# Varying a nanobody against a bacterial PilZ domain-containing protein

The starting design is a 122-residue nanobody that lies across several strands and a helix of its target, a bacterial PilZ domain-containing protein. All structures and shifts in binding described here are computed, and none has been checked by experiment.

Target sequence: MGTQIEINDTLKLTAERGFPARPQVGQTYDFSLPGARLFHRPPVRVFLVEELGGKWKFAGHALIVSQTIDSEADRTSGRFRILKLYDAEYARLATLHESPPGKSYY

Starting nanobody: ELQLVESGGGLVQAGGSLTVSCAASGRIASDSLMAWSRQAPGKERELVAGILGEGYTGYADTVKGRFTISRDNAKNTLYLQMNSLKPEDTAMYYCAADYFDERRDHYSEEYWGQGTQVTVSG

Here is the predicted structure of the unmutated complex.
Amino acid sequence: MGTQIEINDTLKLTAERGFPARPQVGQTYDFSLPGARLFHRPPVRVFLVEELGGKWKFAGHALIVSQTIDSEADRTSGRFRILKLYDAEYARLATLHESPPGKSYY
Amino acid sequence: ELQLVESGGGLVQAGGSLTVSCAASGRIASDSLMAWSRQAPGKERELVAGILGEGYTGYADTVKGRFTISRDNAKNTLYLQMNSLKPEDTAMYYCAADYFDERRDHYSEEYWGQGTQVTVSG
């Protein structure tokens, strides 16, 4: 295969890439990401992550409904449905997660 | 249903170490976010650490460099290794998780355990 494919268990979105302004459980939204991404095999359940200022806010869980890799544009787009949004206290806990490239502190 | 049971709390001198555990009975999906929080008397509950998937971890600033979160999916158990303990770490420590209910095809609400007391003296 000529294109490297990242396998991901998170759908990390800025607003421009598809994080909805008023996310609602049960609703389906579009996403568009740079690069070739392969979300895991069906049923494709991912963490829904809002990316703000370099921090990851884990908002809940989503299902990838469809995905298309455009090799010439080097993009992955598709649709996702929100399955669950964490309550405010739990989401605050999830917002303290650093990016995977960030180091664990000891 | 999901049941979370914390253990391993106790009395320890300042500068000491302690590991607390959270055993889950029932289903926890491998894609669950699991977390430790704590609550000291007269204070609000605060985040301590969280772990997702293959070890994405995060820590509150007050514990960074001293505490390490980990999980053992084979044992369905969450751990918090606490080193260089301070009196300020005295609190009831709680774990939390959710799970995907395959029969209902949706995620559960978050579950919290009953907690385990950690007391740091000196």

Numbering is sequential along each chain, without an antibody scheme. The binder's CDR3 meets target strand residues R45, H61, L83 and K84, while binder L33 and L52 lie against an aromatic patch that includes target F47, F58, Y86 and Y90. Framework residues reach target E89 and L93 on the helix. Each variant is built from and compared with the template, the best design so far.

## CDR3 and the target strands

Variant Y107F shows no real change in predicted affinity, so the template stays. Binder Y107 hydrogen-bonds to target R45 and H61 and rests against both, as well as L83 and K84. Phenylalanine keeps the ring without the hydroxyl, which suggests those bonds add little, although the variant cannot be placed reliably.

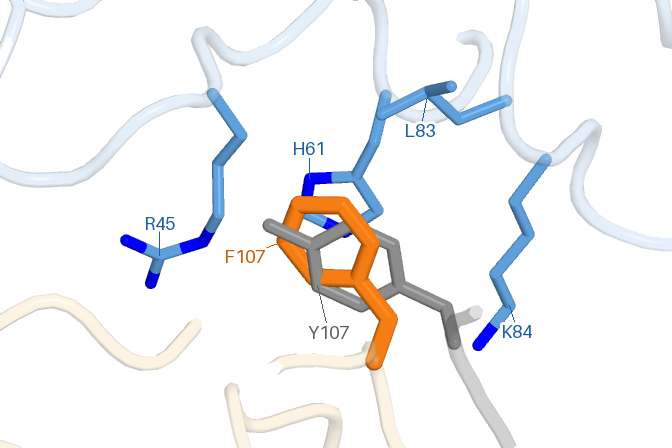
Y107F is shown near target R45, H61, L83 and K84, with the old side chain gray, the new one orange and target residues blue. These views use one predicted model apiece and draw its polar contacts as dashes; only those that persist from model to model count as bonds in the text.

D98E appears beneficial to modelled binding and becomes the template. Both acids hydrogen-bond to target H61 and form a salt bridge with K84, but glutamate, one carbon longer, also lies against H61. The binder shifts, bringing its L47 against target E89 and Y90 and its L52 against Y86, while losing other contacts, including a backbone hydrogen bond from binder L33 to target Y90. The gain may come from the extra reach, the new seating or both.

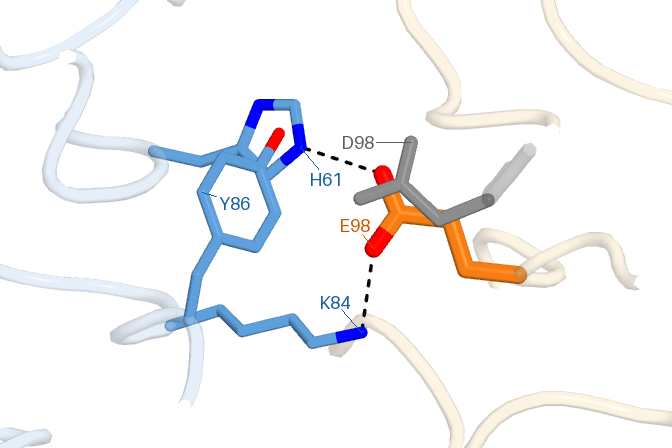
D98E is shown with target H61, K84 and Y86.

When Y107L is introduced into the template, predicted binding declines sharply. No dependable pose shows what replaces tyrosine's contacts with the target strands. Since phenylalanine is tolerated in the starting design, losing the flat ring is a likelier cause than losing the hydroxyl.

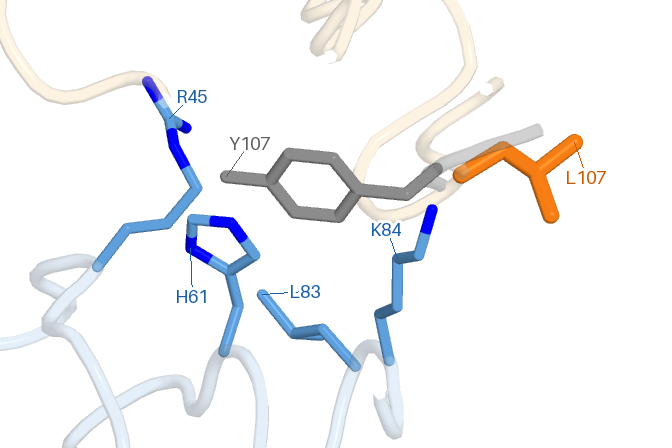
Y107L is shown with target R45, H61, L83 and K84.

## CDR2 near target D9

For Y56N, the computed verdict is a greatly impaired binder. In the current template, binder Y56 hydrogen-bonds to target D9 and nestles among D9, T10, F47, W56 and F58. Asparagine is probably too small and polar to cover this partly aromatic surface, though its placement is uncertain.

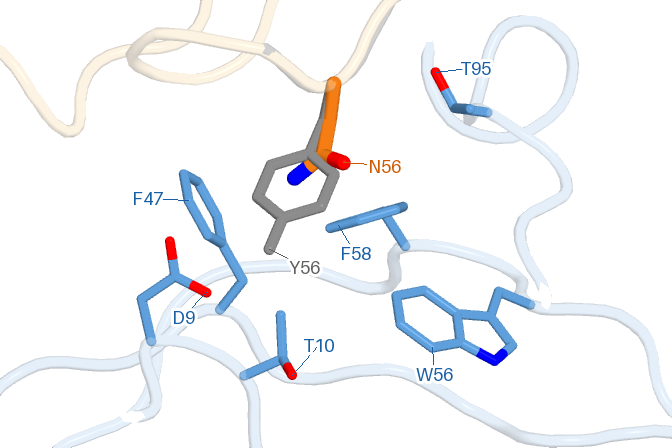
Y56N is overlaid on the template's pose, near target D9, T10, F47, W56 and F58.

Y56L+T57V+E98Q leaves predicted affinity greatly diminished versus the template. It removes the binder's Y56 ring and its bond to target D9, alters T57, which only grazes target L93, and neutralizes the charge paired with target K84. With three changes and no trustworthy pose, the loss cannot be assigned to any one.

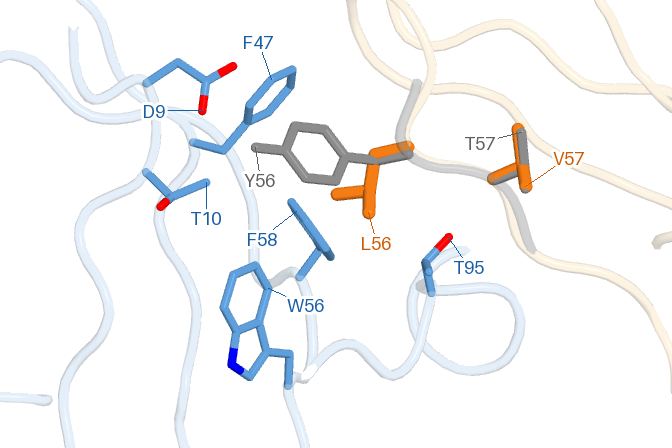
Y56L and T57V are overlaid on the template's pose, near target D9, F47, F58 and T95.

Variant Y56F+Y59W+E98Q shows a large loss in predicted affinity. Binder position 56 keeps a ring but lacks the hydroxyl that bonds to target D9, while Y59, in slight contact with target L93, grows bulkier. E98Q is a suspect because it recurs, but it is never tested alone, and this pose is also unresolved.

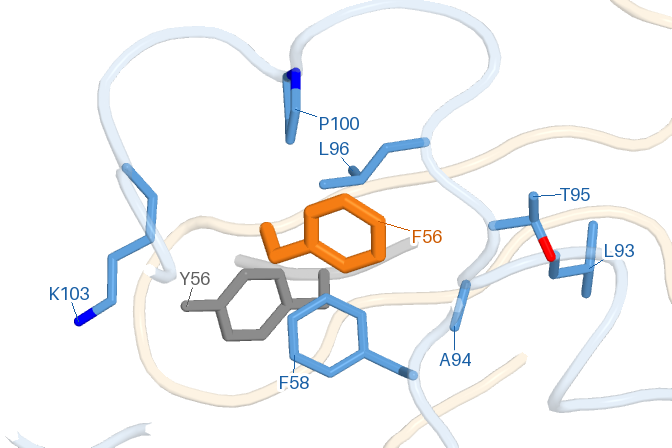
Y56F is shown with target F58, L93, L96 and P100.

## The target helix and neighboring strands

G50L appears highly beneficial to modelled binding and joins D98E in the template. Glycine hardly reaches target L93, whereas leucine settles against Y90, L93 and A94. The likely explanation is that a nonpolar side chain fills vacant space and shields a hydrophobic surface from water.

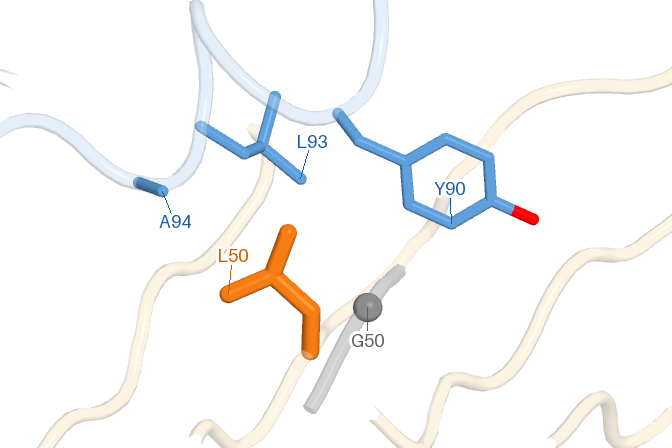
G50L is shown with target Y90, L93 and A94.

When Y107F is introduced into this template, predicted binding holds steady, and the change is not kept. This time the pose is interpretable: the hydrogen bonds and the contact with target L83 disappear, but the ring remains against R45, H61 and K84. Again, the ring seems to matter more than its hydroxyl.

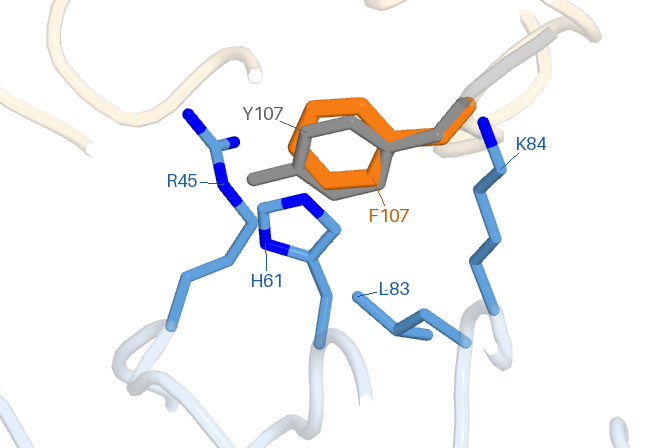
Y107F is shown beside target R45, H61, L83 and K84.

## CDR2 across the aromatic patch and helix

The predicted verdict on L52S is a much weaker binder. Leucine touches target F47, F58 and Y86, while serine retains only F47. The pose shifts, with binder L33 gaining contacts as L47 loses target E89 and L50 loses Y90. A small polar group seems a poor match for these rings.

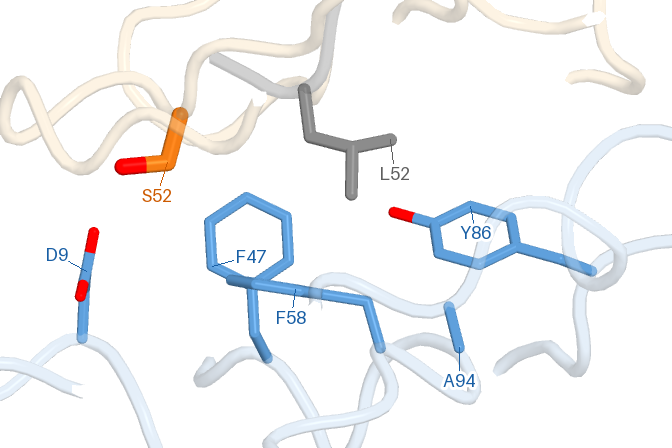
L52S is shown with target F47, F58 and Y86.

With A35L+L50F+Y59L, computed affinity falls far below the template's. Binder F50 keeps target L93 and A94 but loses Y90, and L35 finds no lasting contact where alanine brushed Y90. Binder position 59 still only skims target L93, and L47 loses a backbone hydrogen bond to target E89. Added bulk may disturb the fit, but no single change can be blamed.

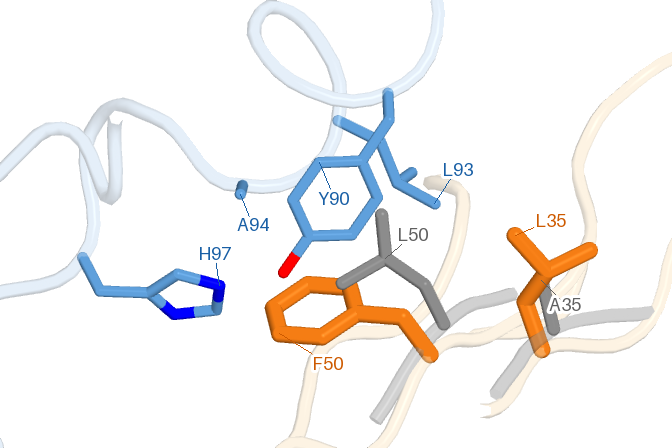
L50F and A35L are shown with target Y90, L93, A94 and H97.

Variant L52H brings a large loss in predicted affinity. Histidine stays against target F47 and F58 but gives up Y86. Its rigid, polar ring probably suits the patch less well than leucine's branched hydrocarbon.

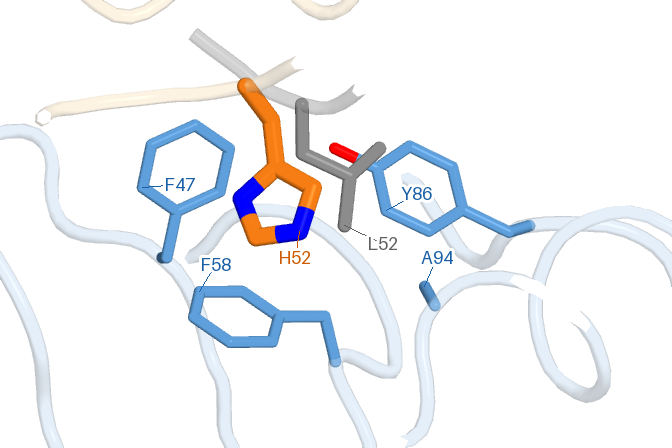
L52H is shown with target F47, F58, Y86 and A94.

L52F appears strongly detrimental to modelled binding. Phenylalanine keeps target F47, F58 and Y86 and adds A94, so the contacts do not explain the loss. Shape may matter here as much as hydrophobicity, and touching more residues need not mean fitting better.

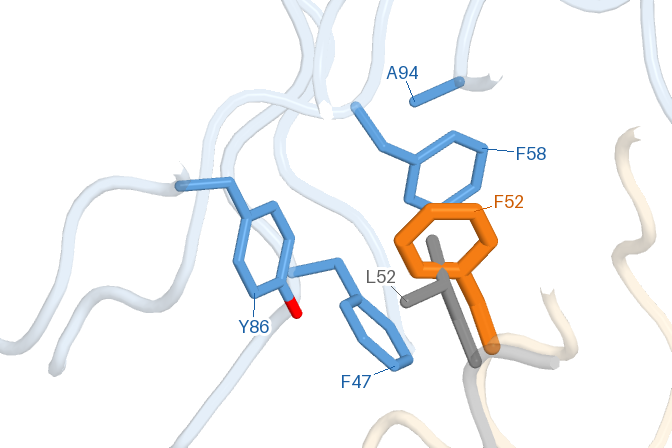
L52F is shown with target F47, F58, Y86 and A94.

When Y56L enters the template alone, predicted binding declines. Leucine retains target F58 and L96, but loses the hydrogen bond to D9 and the contacts with D9, T10, F47 and P100. Tyrosine seems useful because it spans both polar and nonpolar parts of the site.

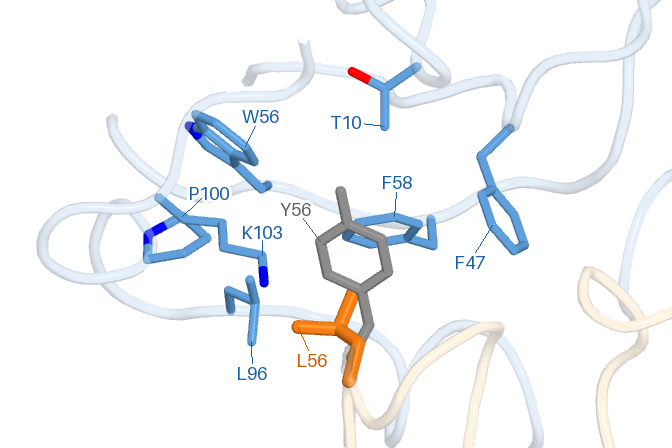
Y56L is shown with target T10, F47, F58, L96 and P100.

For L50I, the computed verdict is an equivalent binder, and leucine stays. Both side chains lie against target Y90, L93 and A94, suggesting that this spot accepts either branching pattern in an aliphatic group of this size.

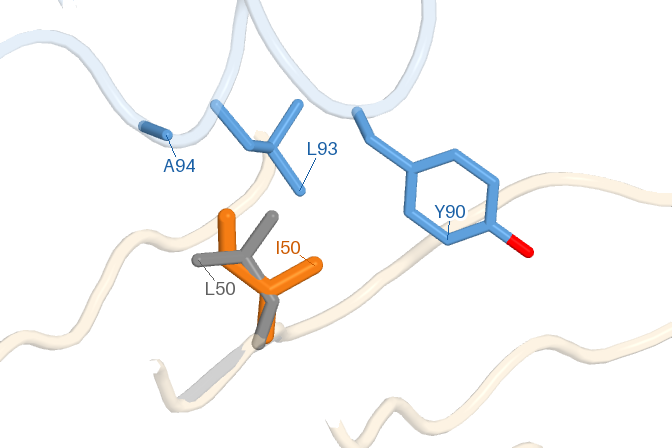
L50I is shown with target Y90, L93 and A94.

L52A leaves expected affinity greatly diminished. Alanine still meets target F47 and F58 but misses Y86, and the binder moves. Despite some new contacts, its L50 loses target Y90 and its Y56 loses F47 and P100. Smaller, more polar and larger replacements all fare poorly, which points to a close fit for leucine.

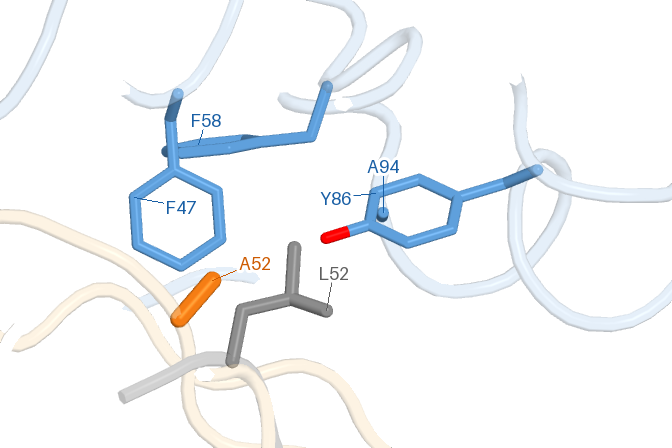
L52A is shown with target F47, F58, Y86 and A94.

## The charged edges of the interface

Variant D31G shows a loss in predicted affinity. In the template, binder D31 forms a salt bridge with target R45, whereas glycine merely skims F47 and H61. Binder Y56 also loses target F47. New contacts from binder L52 and E98 apparently do not compensate.

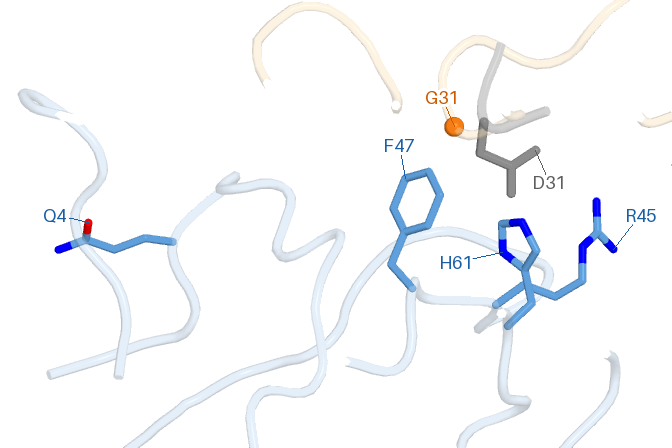
D31G is shown with target Q4, R45, F47 and H61.

G55R+Y107F+E110N appears beneficial to modelled binding, and all three changes enter the template. Binder R55 forms a salt bridge with target D9, where glycine had no stable contact, and F107 keeps tyrosine's ring contacts without its hydrogen bonds. Binder N110 exchanges a salt bridge to target K84 and packing against Y90 for a hydrogen bond to Y90, while Y56 loses target P100. Y107F alone is neutral in earlier templates, so the other changes are likelier contributors, but neither is isolated.

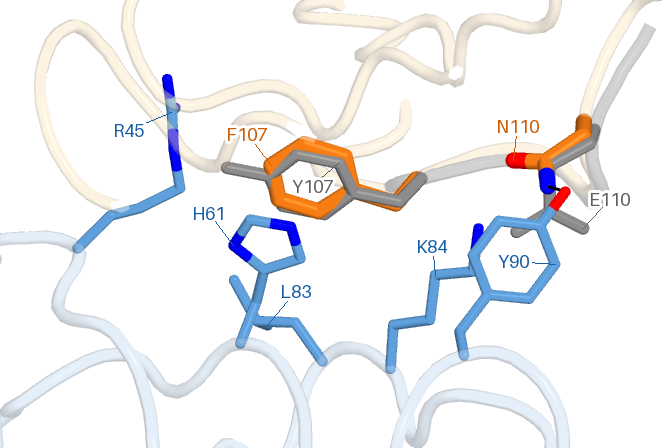
Y107F and E110N are shown with target R45, H61, L83, K84 and Y90.

When G53E is introduced, predicted binding declines. Glutamate makes fuller contact with target F47 than glycine does, but brings a negative charge close to target D9. Binder L52 also loses target Y86, and Y56 no longer rests against D9 and T10. Repulsion and crowding are both plausible causes.

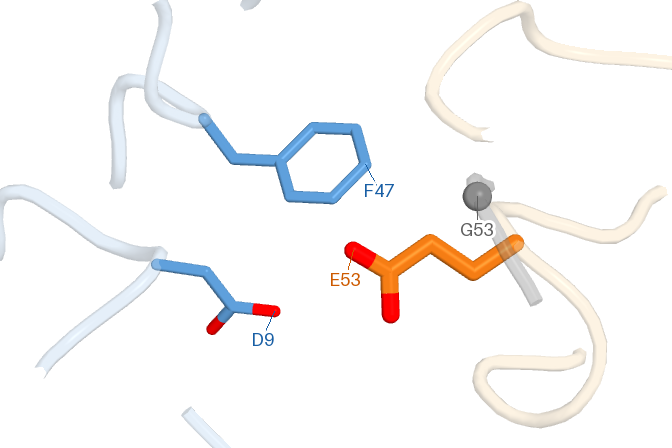
G53E is shown with target D9 and F47.

The computed verdict on the reversal E98D is an impaired binder, so glutamate stays. Aspartate preserves the hydrogen bond to target H61 and the salt bridge with K84, but leans against K84 in place of H61. With the charge unchanged, the preference in both templates suggests that side-chain length matters.

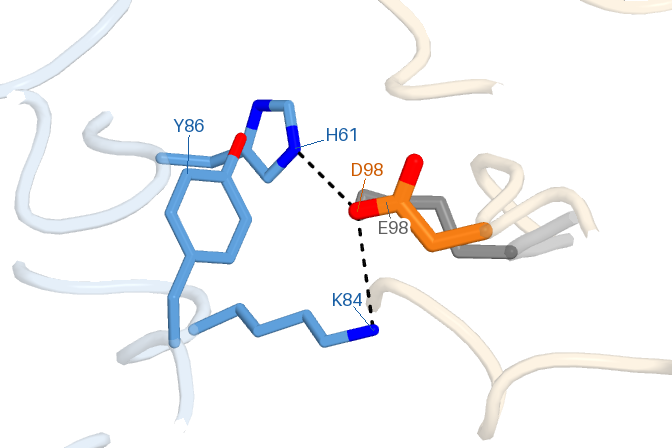
E98D is shown with target H61, K84 and Y86.

## The whole interface

The best design of the series carries G50L+G55R+D98E+Y107F+E110N. It is predicted to bind far better than the start, with a confidently modelled interface.

Final nanobody: ELQLVESGGGLVQAGGSLTVSCAASGRIASDSLMAWSRQAPGKERELVALILGERYTGYADTVKGRFTISRDNAKNTLYLQMNSLKPEDTAMYYCAAEYFDERRDHFSENYWGQGTQVTVSG

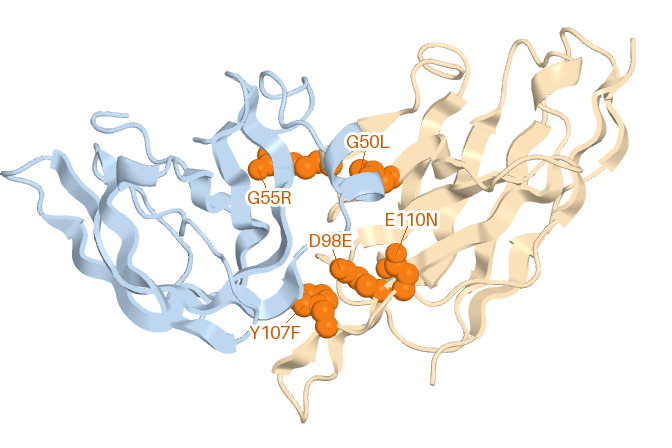
The final complex is shown with the target pale blue, the binder pale orange and the side chains that differ from the start as orange spheres.

The predictions favor a closely fitted hydrophobic center: leucine or isoleucine at binder position 50 against target Y90, L93 and A94, and leucine at 52 against target F47, F58 and Y86. Beside these, they favor tyrosine at binder position 56, reaching target D9, and either tyrosine or phenylalanine at 107 over the target strands.

At the edges, they favor binder D31 opposite target R45 and the longer acid, glutamate, at binder position 98 by target H61 and K84. Binder R55 and N110 are supported only as part of a combination. The changes to avoid are replacing binder L52, removing the ring at 56 or 107, stripping the side chain from 31, and placing an acid at 53 next to target D9.